# Shaping a nanobody against a DUF4259 domain-containing protein

A helical tryptophan, set among aliphatic side chains and many acidic ones, is the landmark of this binding site. The target is a DUF4259 domain-containing protein from Actinomycetes, and the binder is a nanobody. Every structure and effect described here is computed, and none comes from a measurement.

Target sequence: MGAWGSGPFENDGAGDLIASIGHGDFTFESAEWAFEDDYLEVDGGQIAVALLELVLIVRADRKRDPAVEELALDAFADALTSERLTWLIEMVERTIASTDSELFELWDEQGPEELAAWRIPVVDGLEDLRVLSV

Starting nanobody: QVQLVESGGGLVQAGGSLRLSCAASGRTDGVKAIGWFRQAPGKERDIVAAIKLSRGSTYYADSVKGRFTISRDNAKNTVYLQMNSLKPEDTAVYYCNALNSPLFEVGGIDSWGQGTQVTVSS

Structure prediction before any mutation:
């Protein structure tokens, strides 16, 4: 699954997102294509979790992860709308669901402790995102 | 390492059609999609269409929706771009490239081929 830990930026999908933002090339339209299939592939799920963390960094006083300490987030923050936050809630819900999420399936294969270590922080972050989207 | 070769360009009158080919060889490990890009003189290279190698879902830029179709022939290891109802503004060099991410990120630094010229006369 191209991951070296369970953190939001410890994977290849997050690395691709960071690079896209850093190049000034990121658009929400490109992220939407990752989620158009009913079955969510692993890198789409990784992108969703990384996006969640970035939103919390720019909107909710979340401490910057060292992986994104040097990343310019002004344009990303300016692109956030209530529609995009609602969309992201839905994509994170798909990612952590036990069906139709390759990322969930791969963590589930590691066992219940590894699944929980990944999933619980994502659930907590999703709750924070829902408060922001009111 | 994947090698991609574009072909099928040419000169065509407005309203005409062309089919571009992107022939793949070598290793495709880590390649998530194949994308077609185009670059008109004095402009940046832009995504035109892409197809995921896993499930075949497609992306089209708004300027080509309904006119262009991207497809894949697994037996020939080739991705095609069928271009119908061509307009003078479609004139560009067309490139295909491997995408490592659904965010249209190109794998490998400076991995662009020669491209194939499409010229649409009015």
């Amino acid at each position: 699954m191209g991951a070296w830990g369970s953190g939001p930026f410890e994977n290849d999908g997050a690395g691709d997102l960071i690079a896209s933002i850093g190049h000034g090339d990121f658009t929400f339209e490109s992220a939407e294509w990752a989620f158009e299939d009913d079955y969510l592939e692993v890198d789409g799920g990784q992108i969703a979790v990384a996006l969640l963390e970035l939103v919390l960094i720019v909107r909710a006083d979340r401490k910057r992860d060292p992986a994104v300490e040097e990343l310019a987030l002004d344009a990303f923050a300016d692109a956030l709308t209530s529609e995009r936050l609602t969309w992201l809630i839905e994509m994170v819900e798909r990612t952590i669901a036990s069906t139709d999420s390759e990322l969930f399936e791969l963590w589930d294969e590691q066992g219940p402790e590894e699944l929980a270590a990944w999933r619980i922080p994502v659930v907590d972050g999703l709750e924070d995102l829902r408060v922001l989207s009111v | 390492q994947v090698q991609l070769v574009e072909s099928g360009g040419g000169l065509v009158q407005a309203g005409g059609s062309l089919r571009l080919s992107c022939a793949a060889s070598g290793r495709t490990d880590g390649v998530k999609a194949i994308g077609w890009f185009r670059q008109a003189p004095g402009k940046e290279r832009d995504i035109v269409a892409a197809i995921k190698l896993s499930r075949g879902s497609t992306y089209y830029a708004d300027s080509v929706k309904g006119r262009f179709t991207i497809s894949r022939d697994n037996a020939k290891n080739t991705v095609y771009l069928q271009m119908n109802s061509l307009k003078p503004e479609d004139t560009a060099v067309y490139y295909c490239n491997a995408l490592n991410s659904p965010l249209f990120e190109v794998g490998g630094i400076d991995s662009w081929g020669q491209g194939t010229q499409v010229t649409v006369s009015s």

Residues are numbered sequentially along each chain, not by an antibody scheme. Each trial mutates the baseline, meaning the best binder so far.

## Trial 1: S54K

Problem: Binder S54, in CDR2, hydrogen-bonds to target E41. Should you worry that S54K might wreck binding?

Solution: No, predicted binding stays about the same. The lysine only grazes E41, which suggests that an opposite charge brings little unless it settles into a salt bridge. The baseline keeps S54.

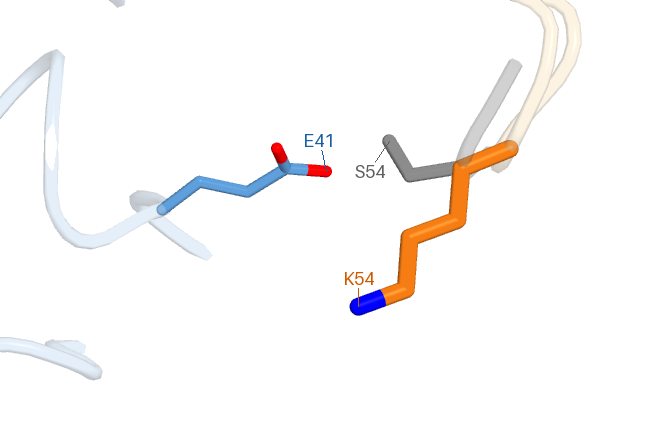
S54K beside target E41, with the old side chain gray, the new one orange and the target residue blue. Each close-up shows one of several predicted models, with close polar atoms joined by dashes; a bond that most other predictions lack is treated as absent in the text.

## Trial 2: A50V and P102D

Problem: Binder A50, in CDR2, rests against target W33, while P102, in CDR3, touches target W33, A34 and I47. Say whether A50V with P102D hurts or helps binding.

Solution: The pair is predicted to hurt badly and is dropped. No reliable bound arrangement emerges. A carboxylate facing a nonpolar patch on an acidic target is a plausible cause, but valine might also crowd W33, and the effects cannot be separated.

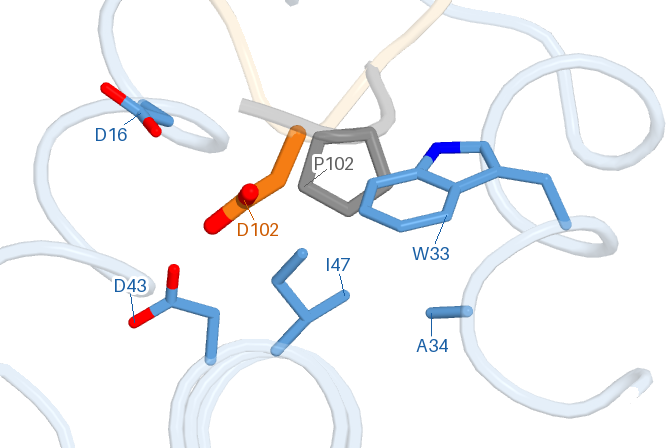
P102D with target D16, W33, A34, D43 and I47.

## Trial 3: L103G

Problem: Binder L103, in CDR3, nestles among target L17, S30, A31 and I47. Would L103G tighten or loosen the grip?

Solution: It loosens the predicted grip, so leucine stays. The mutant's placement on the target is uncertain. Glycine probably leaves this largely hydrophobic surface uncovered and makes the loop more flexible.

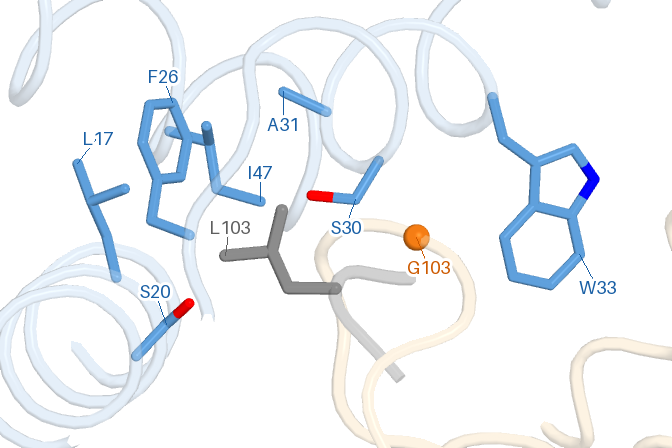
L103G amid target residues including L17, S30, A31 and I47.

## Trial 4: K52Y

Problem: Binder K52, in CDR2, lies against target W33, hydrogen-bonds to its backbone and forms a salt bridge with target D37. Is K52Y worth synthesizing for tighter binding?

Solution: No, it is expected to bind worse, and K52 is retained. The modelled complex is too uncertain to show new contacts. Tyrosine cannot form the salt bridge, and its ring may fit poorly where the flexible lysine lies.

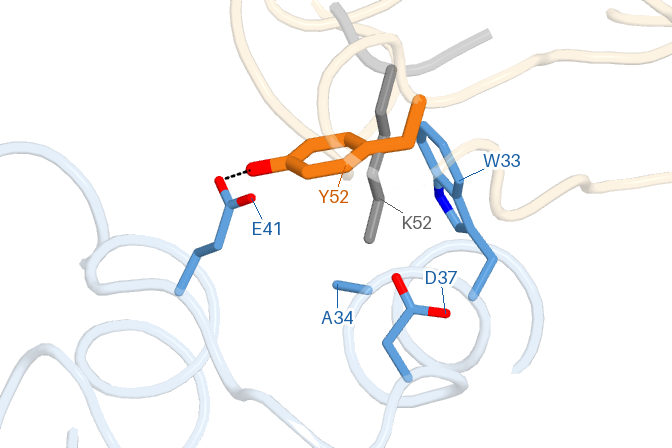
K52Y with target W33, A34, D37 and E41.

## Trial 5: A33V and S54G

Problem: Binder A33, in CDR1, hardly reaches target W33, and binder S54 hydrogen-bonds to target E41. Is there reason to fear A33V combined with S54G?

Solution: No, the pair seems to leave computed binding alone, and the baseline stands. V33 now leans on the tryptophan, while G54 has no lasting contact. Binder E105 also meets target A19, and the backbones of binder V106 and G107 hydrogen-bond to target D25. These gains may offset the lost bond to E41, or each change may matter little.

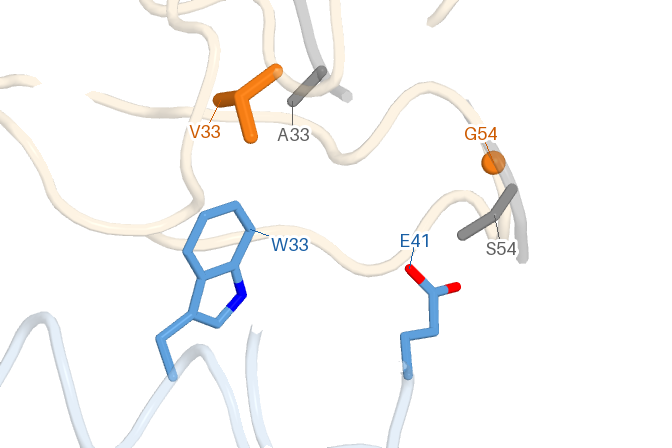
A33V and S54G with target W33 and E41.

## Trial 6: E105D

Problem: Binder E105, in CDR3, touches and hydrogen-bonds to target S20, close to the like charge of target D25. Does E105D hurt or help?

Solution: It helps predicted binding greatly and enters the baseline. D105 sits against target S20 and H23 and hydrogen-bonds to H23, while the backbone of binder G107 gains a hydrogen bond to D25. The acid remains near D25, so escape from repulsion is not an obvious explanation. The shorter side chain may instead let the loop settle more comfortably.

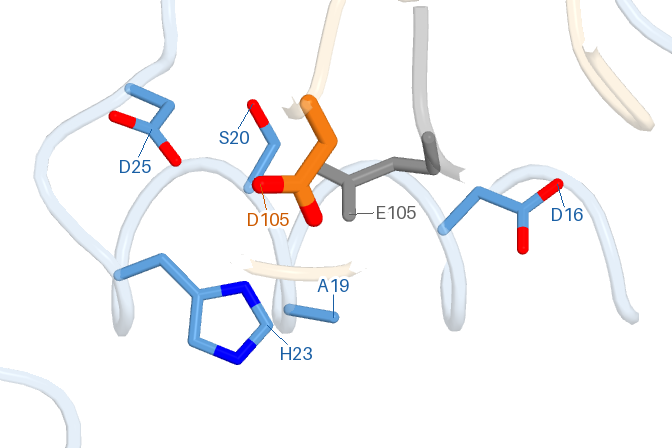
E105D with target D16, A19, S20, H23 and D25.

## Trial 7: S101D

Problem: Binder S101, in CDR3, lies against target D16. Would S101D strengthen or weaken the hold on the target?

Solution: It weakens the modelled hold, and serine stays. D101 still touches D16, but this now brings negative charges together. Repulsion is the likely cost.

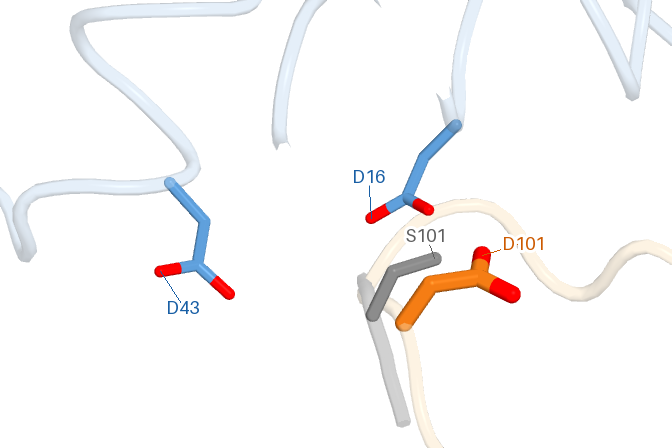
S101D with target D16 and D43.

## Trial 8: K32R

Problem: In the current baseline, binder K32 of CDR1 forms a salt bridge with target D43. If the goal is tighter binding, is K32R worth making?

Solution: No, it is predicted to bind worse and is set aside. Arginine keeps the same salt bridge, so the contacts do not explain the decline.

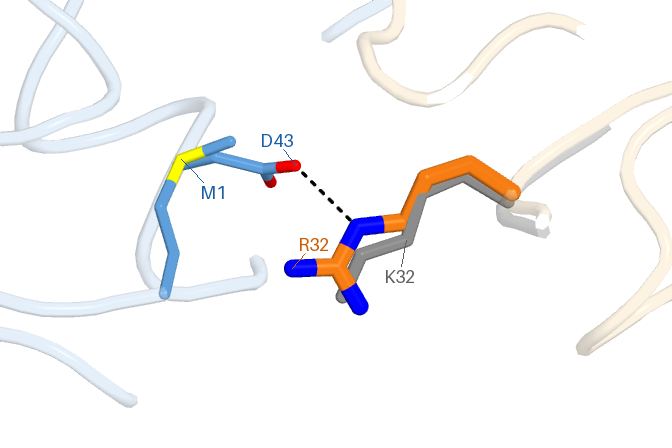
K32R with target M1 and D43.

## Trial 9: P102A and L103Y

Problem: Binder P102 now touches target W33, A34, D43 and I47, and binder L103 touches target D16, L17, F26, S30, A31 and I47. Should you worry about introducing P102A and L103Y together?

Solution: Yes, binding is predicted to worsen sharply, and neither mutation is kept. The binder has no dependable placement. Tyrosine may be too bulky or polar for the leucine's niche, and alanine may give up packing and loop rigidity, but neither can be blamed alone.

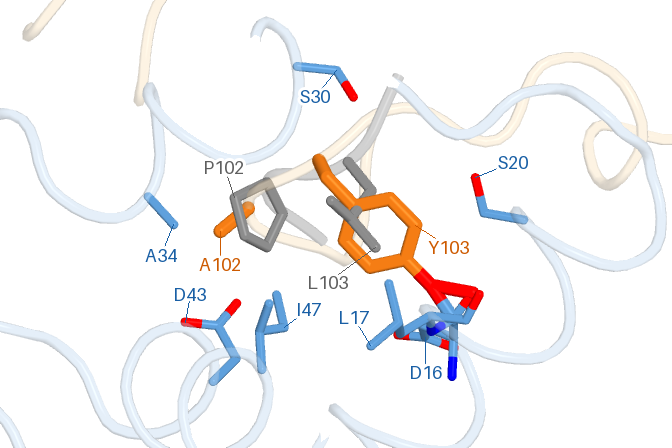
P102A and L103Y with target residues including L17, S30, A34, D43 and I47.

## Trial 10: T58I

Problem: Binder T58, in CDR2, hydrogen-bonds through its backbone to target W33. Say whether T58I hurts or helps.

Solution: Neither, as computed binding is about the same, and T58 remains. Isoleucine merely brushes target W33 and E36. Since the original contact uses the backbone, the side chain here probably contributes little.

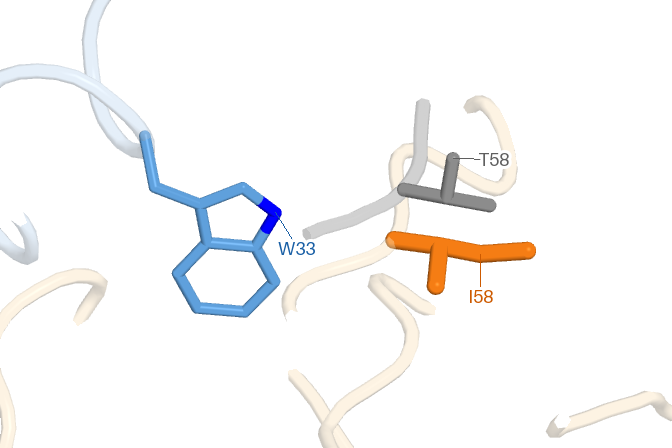
T58I beside target W33.

## Trial 11: F104Y

Problem: Binder F104, in CDR3, presses against target S30 and W33. Would F104Y tighten or loosen the grip?

Solution: It is predicted to loosen it, so phenylalanine stays. Tyrosine keeps those contacts and adds a hydrogen bond to the backbone of S30, so the contacts alone do not account for the loss. Stripping water from the hydroxyl may cost more than the new bond repays.

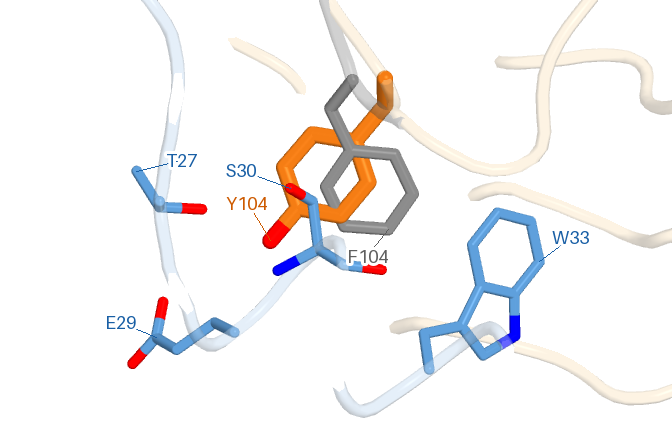
F104Y with target T27, E29, S30 and W33.

## Trial 12: Y59K

Problem: Binder Y59, in CDR2, rests on target W33. Is Y59K worth synthesizing for higher affinity?

Solution: Yes, likely so: predicted binding improves, and Y59K joins the baseline. Lysine still lies against W33 and adds a salt bridge with target E36, the probable source of the gain.

The binder's CDR3 contacts shift too. F104 gains a backbone-to-backbone hydrogen bond with target S30, and L103 loses touch with target L17. D105 moves its hydrogen bond from target H23 to S20, and it packs against target D25 in place of S20.

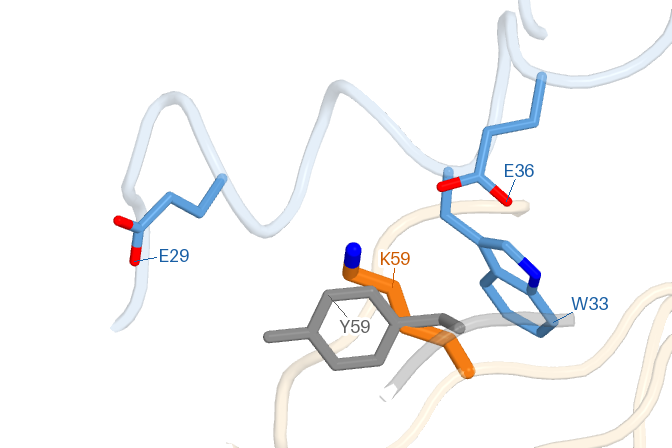
Y59K with target E29, W33 and E36.

## Trial 13: L103P

Problem: Binder L103 now contacts target A31 and I47. Is there cause for concern that L103P might ruin binding?

Solution: Yes, predicted binding is far worse, and leucine is retained. Proline touches target A34 and I47, but other contacts fall away. Binder A33 leaves target W33, binder P102 leaves I47, and binder K52 loses its salt bridge with target D37. Proline probably lacks leucine's reach and bends the loop enough to disturb how the nanobody sits.

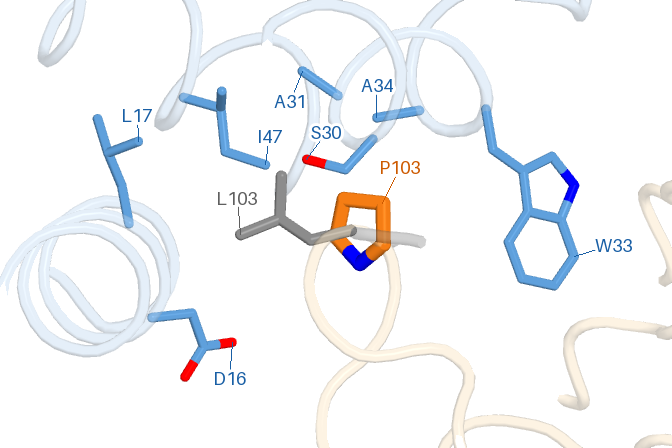
L103P with target residues including L17, A31, W33, A34 and I47.

## Trial 14: P102F and G107R

Problem: In CDR3, binder P102 touches target A34, D43 and I47, and the backbone of binder G107 hydrogen-bonds to target D25. Do P102F and G107R together hurt or help?

Solution: They help predicted binding, and both enter the baseline. F102 lies against target W33, A34, E41 and D43, with a hydrogen bond from its backbone to D43. R107 keeps the backbone bond to D25 and reaches target D16 and S20. Binder S101 gains a hydrogen bond to D16 and contact with D43, and the backbone of binder T58 bonds to W33 again.

The aromatic ring plausibly covers more surface beside the tryptophan, while arginine may suit its acidic surroundings. Neither mutation is tested alone, so the credit cannot be divided.

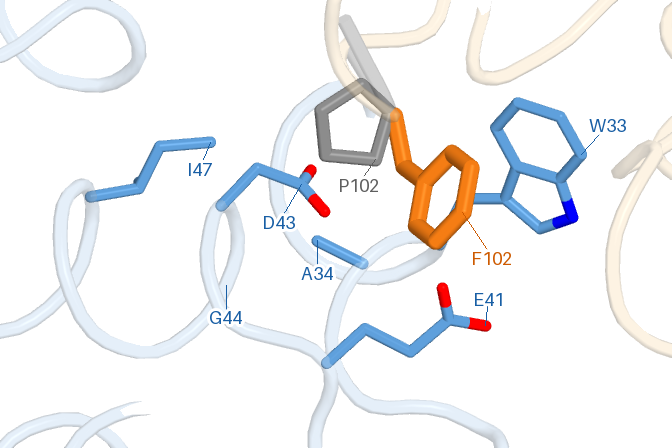
P102F with target W33, A34, E41, D43, G44 and I47.

## Trial 15: N100M

Problem: Binder N100, in CDR3, makes only glancing contact with target D16. Would N100M firm up or slacken the grip?

Solution: It slackens the computed grip, so N100 stays. Methionine likewise just skims D16. Binder R107 gains contact with target H23, but binder K32 loses a salt bridge with target E41, and binder S101 loses its hydrogen bond to D16 and its contact with target D43. Asparagine may therefore matter indirectly, by positioning its neighbours.

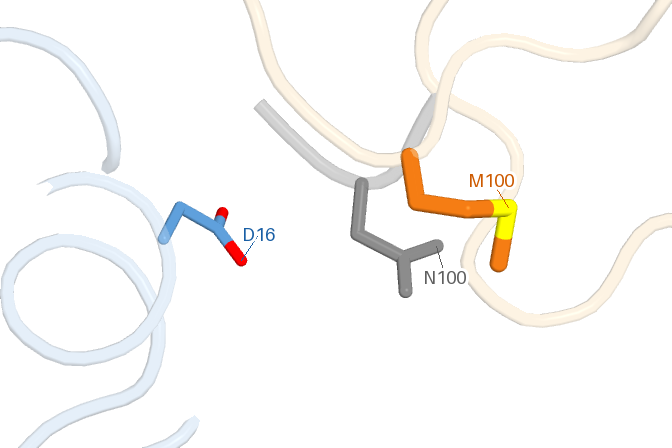
N100M beside target D16.

## The resulting design

The best design carries Y59K, P102F, E105D and G107R. It is predicted to bind far better than the starting nanobody, and its interface is modelled with confidence.

Final sequence: QVQLVESGGGLVQAGGSLRLSCAASGRTDGVKAIGWFRQAPGKERDIVAAIKLSRGSTKYADSVKGRFTISRDNAKNTVYLQMNSLKPEDTAVYYCNALNSFLFDVRGIDSWGQGTQVTVSS

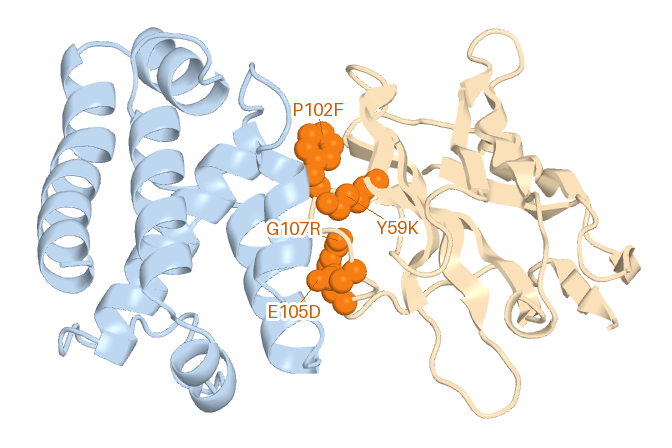
The whole final complex, with the target pale blue, the binder pale orange and the side chains that differ from the start as orange spheres.

## What this target wants from a binder

The predictions favor surrounding target W33 and covering the nonpolar surface around target L17, A31, A34 and I47. The binder's CDR3 does much of this, with leucine at 103, phenylalanine at 104 and phenylalanine at 102, the last supported only in combination with R107. Binder A33 and A50 add small side chains against the tryptophan.

Around that core, the predictions favor lysines that reach the target's acids: binder K32 to target E41 and D43, K52 to D37, and K59 to E36. Near target D16, S20 and D25, they favor the binder's neutral polar N100 and S101, and aspartate over glutamate at 105.

The predictions argue against an acid at binder position 101, glycine or proline at 103, tyrosine at 52 or 104, arginine at 32 and methionine at 100. They also disfavor A50V with P102D, and P102A with L103Y. Binder positions 54 and 58 tolerate the mutations tried but show no predicted gain.